# Mutating a minibinder against a gluconate 2-dehydrogenase subunit 3 family protein

The target is a gluconate 2-dehydrogenase subunit 3 family protein from Oceanospirillales.

Target sequence: MLKLIAAAPLYWQQAYAGALDFQSSPSNNRRLLAVTLDILIPRDITPSATDLKLDVEIMSLADQVSRYPELLEQGLGWLESTSIRSFNKAFLELQLEHQNLIVDTAFNQPDMTLPKVFIERLRDDVMTLYYHHNAAWEGMEIEQPIQPTGYPKHDKSPEEL

Starting binder: NYYITVEYKGNIYIIFLPEKPKNEEELIKLLEKIEKYLDEYFKDPEDRKLYREAIKELLKELR

Structure prediction before any mutation:
């Protein structure tokens, strides 16, 4: 960890991360993650991210990857701070349309910014986890969906996933 | 792998470092190296300009 006596930008970011952690319990951060993941993979004819418990799987992945827990905490904190700044409400209290706008804003941030790195990493990881589940579940479907990879698939698909 | 963040002109930039610096002097050296090679990593000149400015402002505060 960099020294707390660092210049204002570094100190502000350490204090900012601590401030975002300040009033949040672990359960609040998990709720922020869960809602964000369901924005990335919403429920429709297929399960949402949280229907497959990918919020739990992301937390497990983060514990295994250096600095990923900090990236999640800081990124979720950015969503919360942006929610308060833009709508004067906590992220979890926003209507879905406003939550979507904030997530879209994160994707549209300049390259090498915290929110963009956070949201793109999260999307990539949750999509990877989701496709592993989708491949495992295709053989258990009650009806045949329109398959992005062709005919009904099992974990032994002849096509690359 | 290590990173820090810096806020500059309304953006929170993330700066990846190859290792955790032992002190401010080592951080300064790492940041100077990153600034030197920055032209190779950005396609958008405006993004590169602002990122470089953020690093320079941080260096000014550390020195």
């Amino acid at each position: 960890m960099l020294k707390l006596i660092a210049a204002a930008p570094l100190y502000w970011q350490q204090a900012y991360a601590g401030a975002l952690d300040f009033q949040s319990s672990p359960s609040n951060n998990r709720r922020l993650l869960a809602v964000t993941l369901d924005i990335l993979i919403p429920r429709d004819i297929t399960p949402s991210a949280t229907d497959l418990k990918l919020d739990v799987e992301i937390m497990s992945l983060a514990d295994q990857v250096s600095r990923y827990p900090e990236l999640l905490e800081q990124g979720l904190g950015w969503l919360e701070s942006t929610s308060i700044r833009s709508f004067n409400k906590a992220f979890l209290e926003l209507q879905l349309e406003h939550q979507n706008l904030i997530v879209d804003t994160a994707f549209n941030q300049p390259d090498m910014t915290l929110p963009k790195v956070f949201i793109e990493r999260l999307r990539d990881d949750v999509m990877t986890l989701y496709y592993h589940h989708n491949a495992a579940w295709e053989g258990m479907e009650i009806e045949q969906p329109i398959q992005p990879t062709g005919y009904p698939k099992h974990d032994k698909s002849p096509e690359e996933l | 792998n290590y990173y820090i963040t810096v806020e500059y002109k309304g953006n929170i930039y993330i700066i990846f470092l190859p290792e955790k610096p032992k002190n401010e002097e080592e951080l300064i050296k790492l940041l100077e190296k990153i600034e030197k090679y920055l032209d190779e990593y950005f396609k958008d000149p405006e993004d590169r300009k602002l990122y470089r400015e953020a690093i320079k402002e941080l260096l000014k505060e550390l020195r």

All structures and binding effects here are model predictions, so experiments might show something different.

## Step 1: N11->K, I12->V, E24->K, D47->T

The binder's N11 and D47 touch target P110, I12 meets target W12 and L114, and E24 grazes target K3. How do these mutations affect the bound state?

Result: It is predicted to be greatly destabilised, so the starting binder remains the parent sequence. No reliable pose emerges to show why.

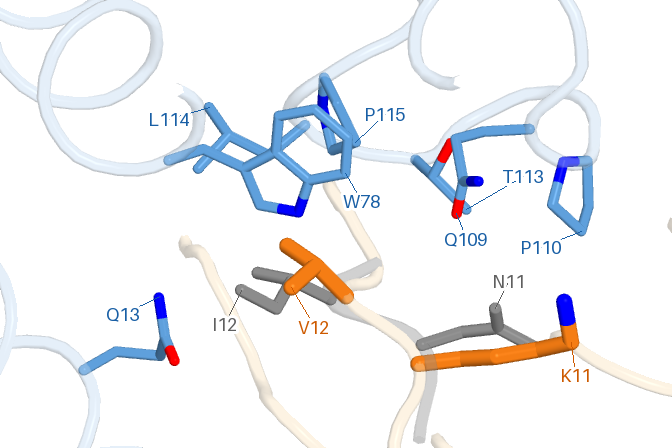
I12->V and N11->K overlaid on the parent pose near target P110 and L114, with old side chains gray, new ones orange and target residues blue. Throughout, dashed lines are the polar contacts of just the one model drawn; the text counts only contacts that most of the models share.

## Step 2: E7->K, N11->S

Binder E7 has no stable partner, while N11 touches target P110. Does this pair impair binding?

Result: Yes, predicted binding is severely impaired. The binder's placement becomes uncertain, and either mutation could be responsible.

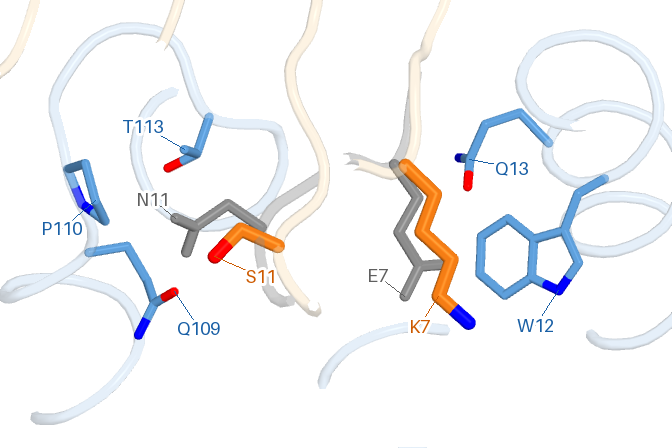
N11->S and E7->K overlaid on the parent pose near target W12 and P110.

## Step 3: E7->R, Y51->F

Binder E7 changes again, alongside Y51, which rests on target M112. Is this variant an upgrade or a downgrade?

Result: A large predicted downgrade, with no dependable pose. The charge reversal, the lost hydroxyl or both may matter.

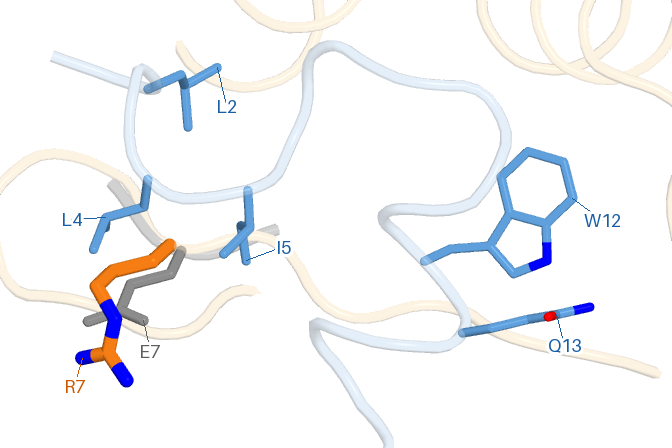
E7->R near target L2, L4 and I5.

## Step 4: Y2->T, V6->W

In the binder's first strand, Y2 lies against target R67 and V6 has no lasting contact. What is the effect on binding?

Result: Very unfavourable: modelled binding suffers badly. T2 only brushes target R67, and the shifted binder loses packing from I14 and F16 onto target M112. Position 2 may need a ring, or W6 may fit poorly.

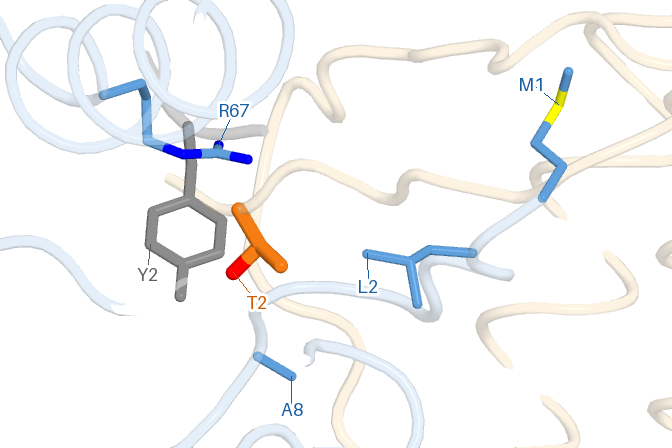
Y2->T near target R67.

## Step 5: K20->L, E61->W

Neither K20, in a binder loop, nor E61, in its second helix, steadily touches the target. Does the variant retain less affinity than the parent sequence?

Result: Yes, it is predicted to retain less. W61 reaches target L2, but Y3 loses its packing and hydrogen bond with target Q74, perhaps outweighing the gain.

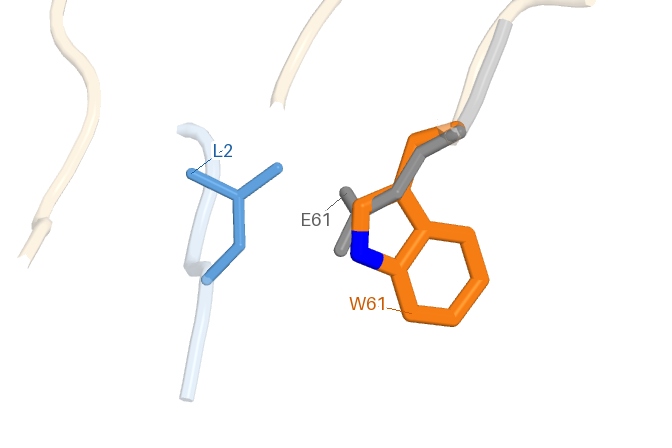
E61->W beside target L2, with the old binder overlaid on the new pose.

## Step 6: Y2->W, D44->N

Binder Y2 leans on target R67, while loop residue D44 has no regular partner. Do these mutations push affinity up or down?

Result: Up, in the prediction, and both enter the parent sequence. W2 stays on target R67, N44 grazes target D111, and a shift brings binder P21 and L27 onto target W12. The broader ring may suit arginine's flat end, though neither mutation is tested alone.

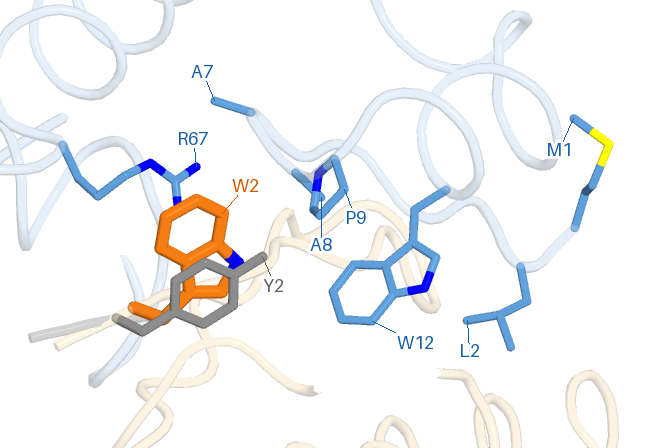
Y2->W near target P9, W12 and R67.

## Step 7: Y3->I, D47->I

Binder Y3 hydrogen-bonds with target R67, L71 and Q74, and D47 with the backbone of target D111. What happens to the bound state?

Result: It is strongly destabilised in the model, leaving no trustworthy pose. Isoleucine side chains cannot hydrogen-bond, a possible cost at 47, and position 3 also loses its ring.

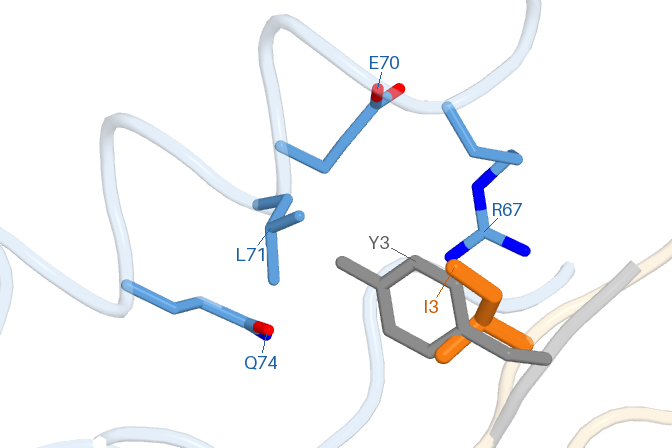
Y3->I overlaid on the parent pose near target R67, L71 and Q74.

## Step 8: Y3->F, F42->S

Binder Y3 bonds with target R67, L71 and Q74, while loop residue F42 covers target D111 and M112. Do these mutations impair binding?

Result: No, they improve predicted binding, and both are kept. F3 nestles among target R67, E70, L71 and Q74, so the hydroxyl appears dispensable. S42 hydrogen-bonds to target D111, plausibly suiting that acid better than a greasy ring does.

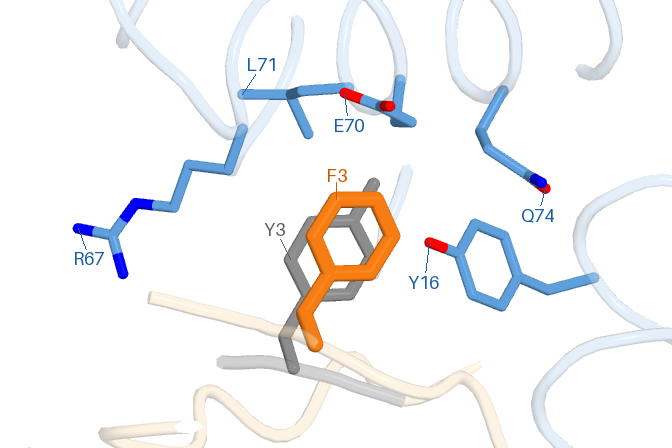
Y3->F among target R67, E70, L71 and Q74.

## Step 9: T5->E, E40->K

Binder T5 skims target Y16, and loop residue E40 makes no steady contact. For binding, is this an upgrade or a downgrade?

Result: A steep computed downgrade. E5 hydrogen-bonds to target Q74, but the binder moves and F3 leaves target E70, L71 and Q74, possibly too high a price.

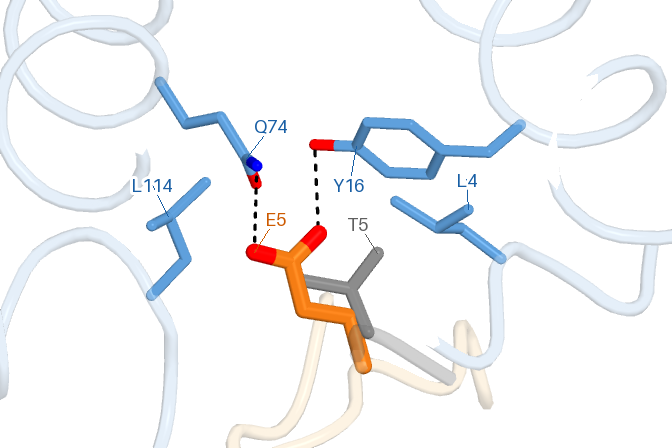
T5->E near target Y16 and Q74.

## Step 10: I12->T, E24->I, D47->N, Y51->H

Binder I12 pairs with target L114, D47 meets target P110 and D111, and Y51 touches target M112; E24 is unengaged. How does binding respond?

Result: Unfavourably: predicted binding falls sharply. I24 finds target W12, but N47 keeps only its hydrogen bond and H51 hardly reaches target M112. Looser packing along this target loop may be the cause.

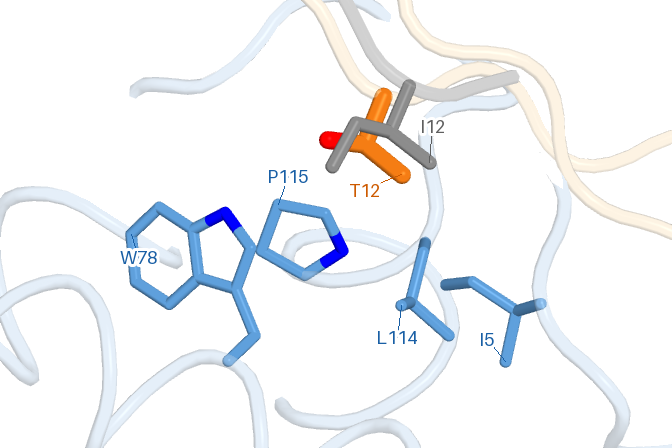
I12->T near target W78 and L114.

## Step 11: I4->E, Y13->H, I14->L, F16->W

Binder I4 grazes target W12. In the second strand, Y13 touches target T113, I14 pairs backbones with target M112, and F16 meets target V117. Does the variant retain less affinity?

Result: Yes, far less is expected. No convincing pose forms, perhaps because so much of the pairing strand changes at once.

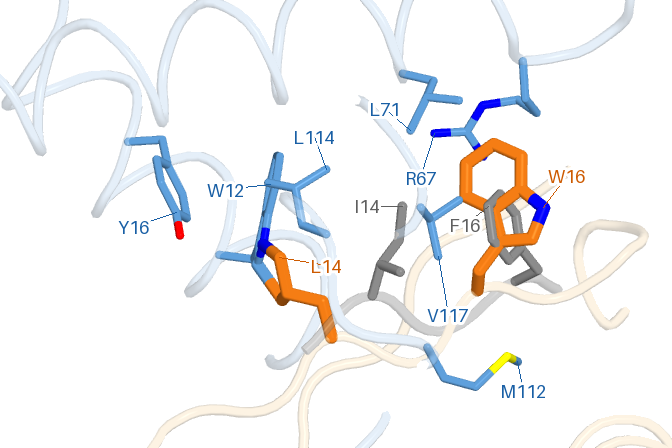
I14->L and F16->W near target M112, L114 and V117.

## Step 12: N1->Q, I12->L, K43->R, D47->E

Binder N1 brushes target S66 and R67, and K43 brushes target D111. I12 sits on target L114, and D47 on target P110 and D111. Which way do these conservative mutations move affinity?

Result: Down, according to the model. Q1 gains a hydrogen bond to target R67, and L12 and E47 keep their partners despite a shift. The contacts do not explain the loss.

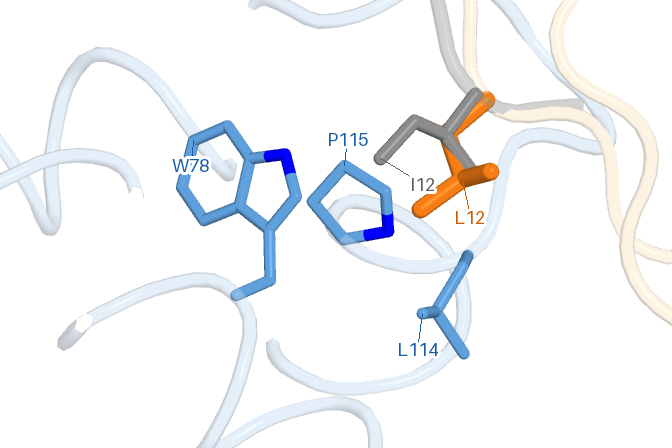
I12->L near target W78 and L114.

## Step 13: E7->V, K20->N, D47->Q, Y51->W

Binder E7 lightly touches the target's N-terminal segment, and K20 skims target W12. D47 and Y51 hold the target's P110 to M112 loop. How does the bound state fare?

Result: It is heavily destabilised in the prediction. The shifted binder gains backbone bonds to target L4 and A6, while S42 loses packing on target D111. Extra backbone pairing apparently guarantees nothing.

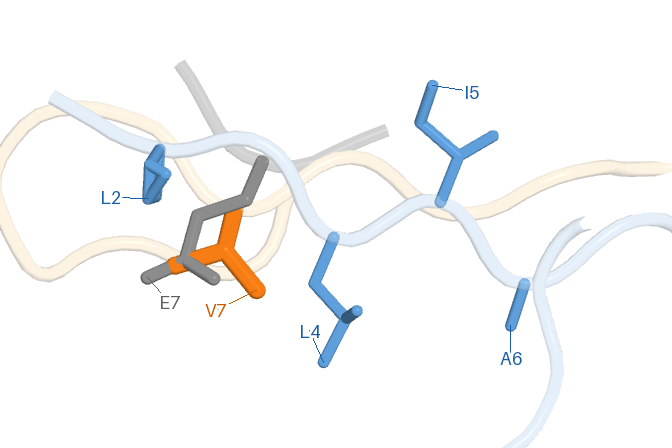
E7->V near target L2, L4 and A6.

## Step 14: E7->S, F16->I

Binder E7 grazes target L2, I5 and A6, and F16 rests on target V117. Does shrinking both impair binding?

Result: Yes, modelled binding is impaired. The pose moves and neither replacement holds a contact, which may explain the decline.

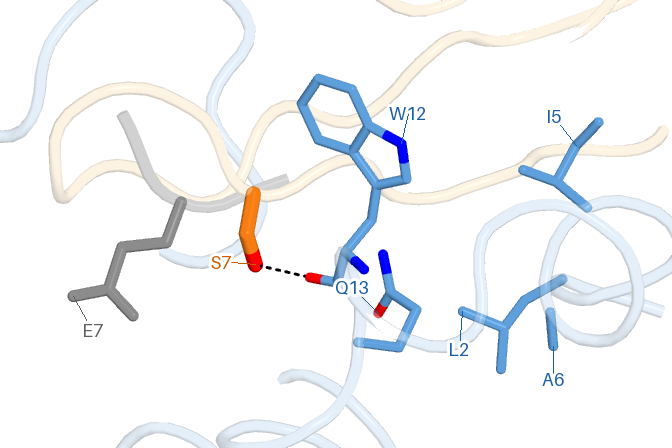
E7->S near target L2, I5 and A6.

## Step 15: E24->M, L62->F

Neither of these binder helix residues consistently reaches the target. Is the variant an upgrade or a downgrade?

Result: A major predicted downgrade. In a shifted pose, M24 settles on target W12 and F62 brushes target L4, contacts that leave the drop unexplained.

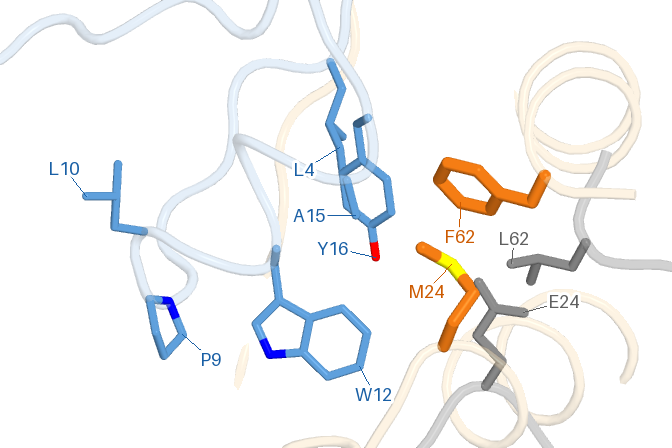
E24->M and L62->F near target W12 and L4.

## Step 16: I12->T, L58->K

Binder I12 pairs with target L114, and helix residue L58 just reaches target A6. How would you characterise the effect?

Result: Unfavourable: computed binding suffers. T12 preserves the pairing, but the binder shifts and I14 leaves target T113. A charge replacing leucine might disturb the helix's packing.

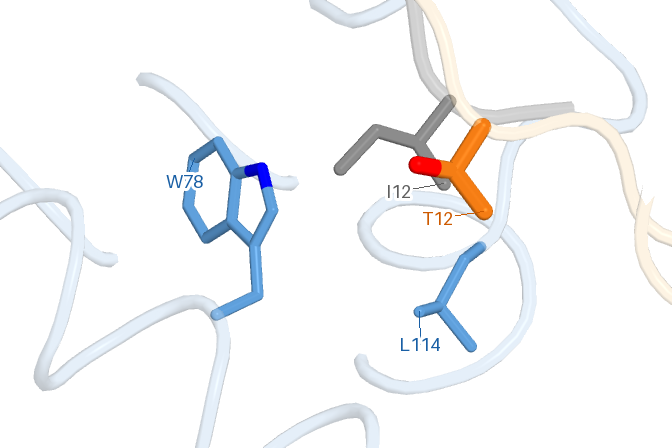
I12->T beside target W78 and L114.

## Step 17: T5->E, I12->T, F16->P, E40->K

Binder T5 skims target Y16, I12 and F16 touch target L114 and V117 respectively, and E40 is unengaged. Does this variant retain less affinity than the parent sequence?

Result: No, it is predicted to hold more, and it becomes the parent sequence. E5 lies against target I5 and Y16 and hydrogen-bonds to target Q74. T12 keeps its pairing, while P16 and Y13 close on target M112.

Only F16->P is untried; the others appeared in losing variants. Proline's compact ring may suit the methionine, but the gain could depend on the combination.

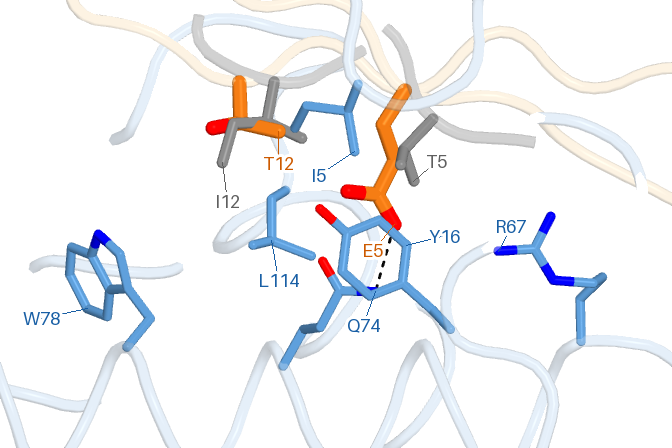
I12->T and T5->E near target Y16, Q74 and L114.

## Step 18: Y8->E, Y51->F, E57->D, E61->P

Binder Y8 and E57 now press on target L2, which E61 grazes, and Y51 touches target M112. What is the impact on the bound state?

Result: The model finds it greatly destabilised, with no reliable placement. Losing the ring beside target L2 and putting proline in a helix are both plausible causes.

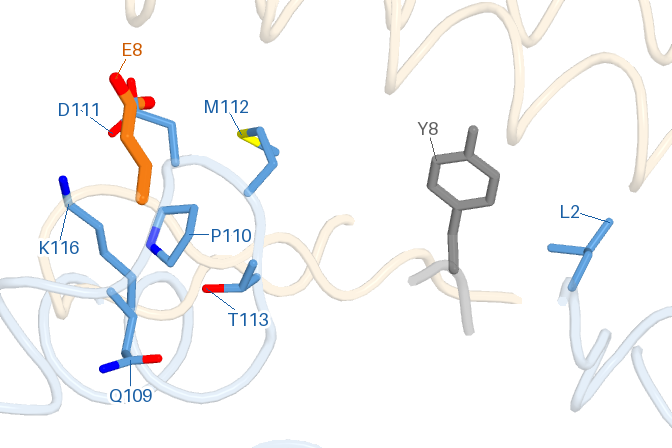
Y8->E overlaid on the parent pose near target L2.

## Step 19: F3->K, E5->R

Binder F3 contacts target R67 and L71, and E5 bonds to target Q74. Do these mutations impair binding?

Result: Yes, predicted binding is badly impaired, and the pose is uncertain. The aromatic ring is gone, and the new positive charges may repel target R67.

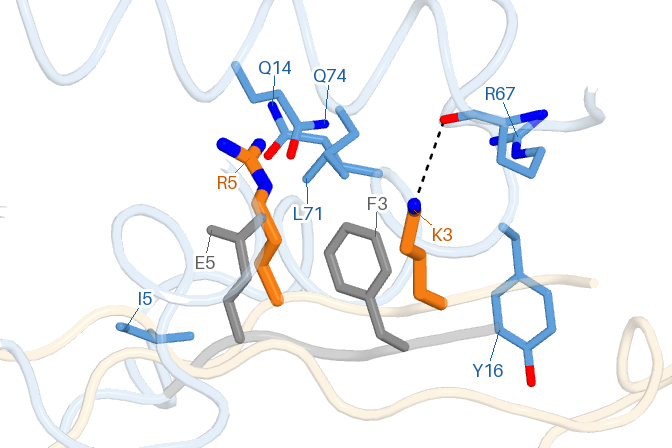
E5->R and F3->K near target R67, L71 and Q74.

## What this target wants

The best design comes from step 17 and is predicted to bind far better than the start. It carries Y2->W, Y3->F, T5->E, I12->T, F16->P, E40->K, F42->S and D44->N.

Final binder: NWFIEVEYKGNTYIIPLPEKPKNEEELIKLLEKIEKYLDKYSKNPEDRKLYREAIKELLKELR

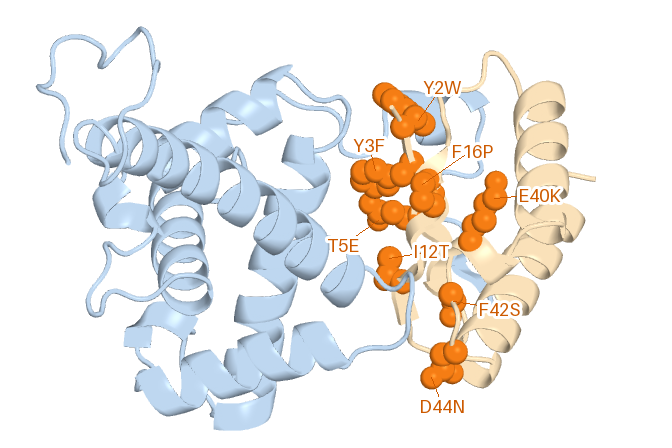
The final complex, with the target pale blue, the binder pale orange and mutated side chains as orange spheres.

The predictions favour aromatic rings at binder positions 2 and 3, against target R67. They also favour a second strand whose positions 12 and 14 pair backbones with target L114 and M112, with isoleucine or threonine at 12 and isoleucine at 14. Binder rings Y13, P16, Y41 and Y51 surround target M112, while the small polar S42 and D47 hydrogen-bond to target D111. Binder V6, E7, Y8, E57 and L58 hold the target's N-terminal strand. Glutamate at 5, facing target Q74, is favoured only in the variant that also has T12 and P16.

The predictions discourage positive charges at 3 and 5 together, and hydrophobic additions to the helices, which gain contacts without improving the design. Every variant replacing binder E7, D47 or Y51 also fares worse, even though D47 sits near a like charge. Because mutations always come in groups, these preferences remain inferences.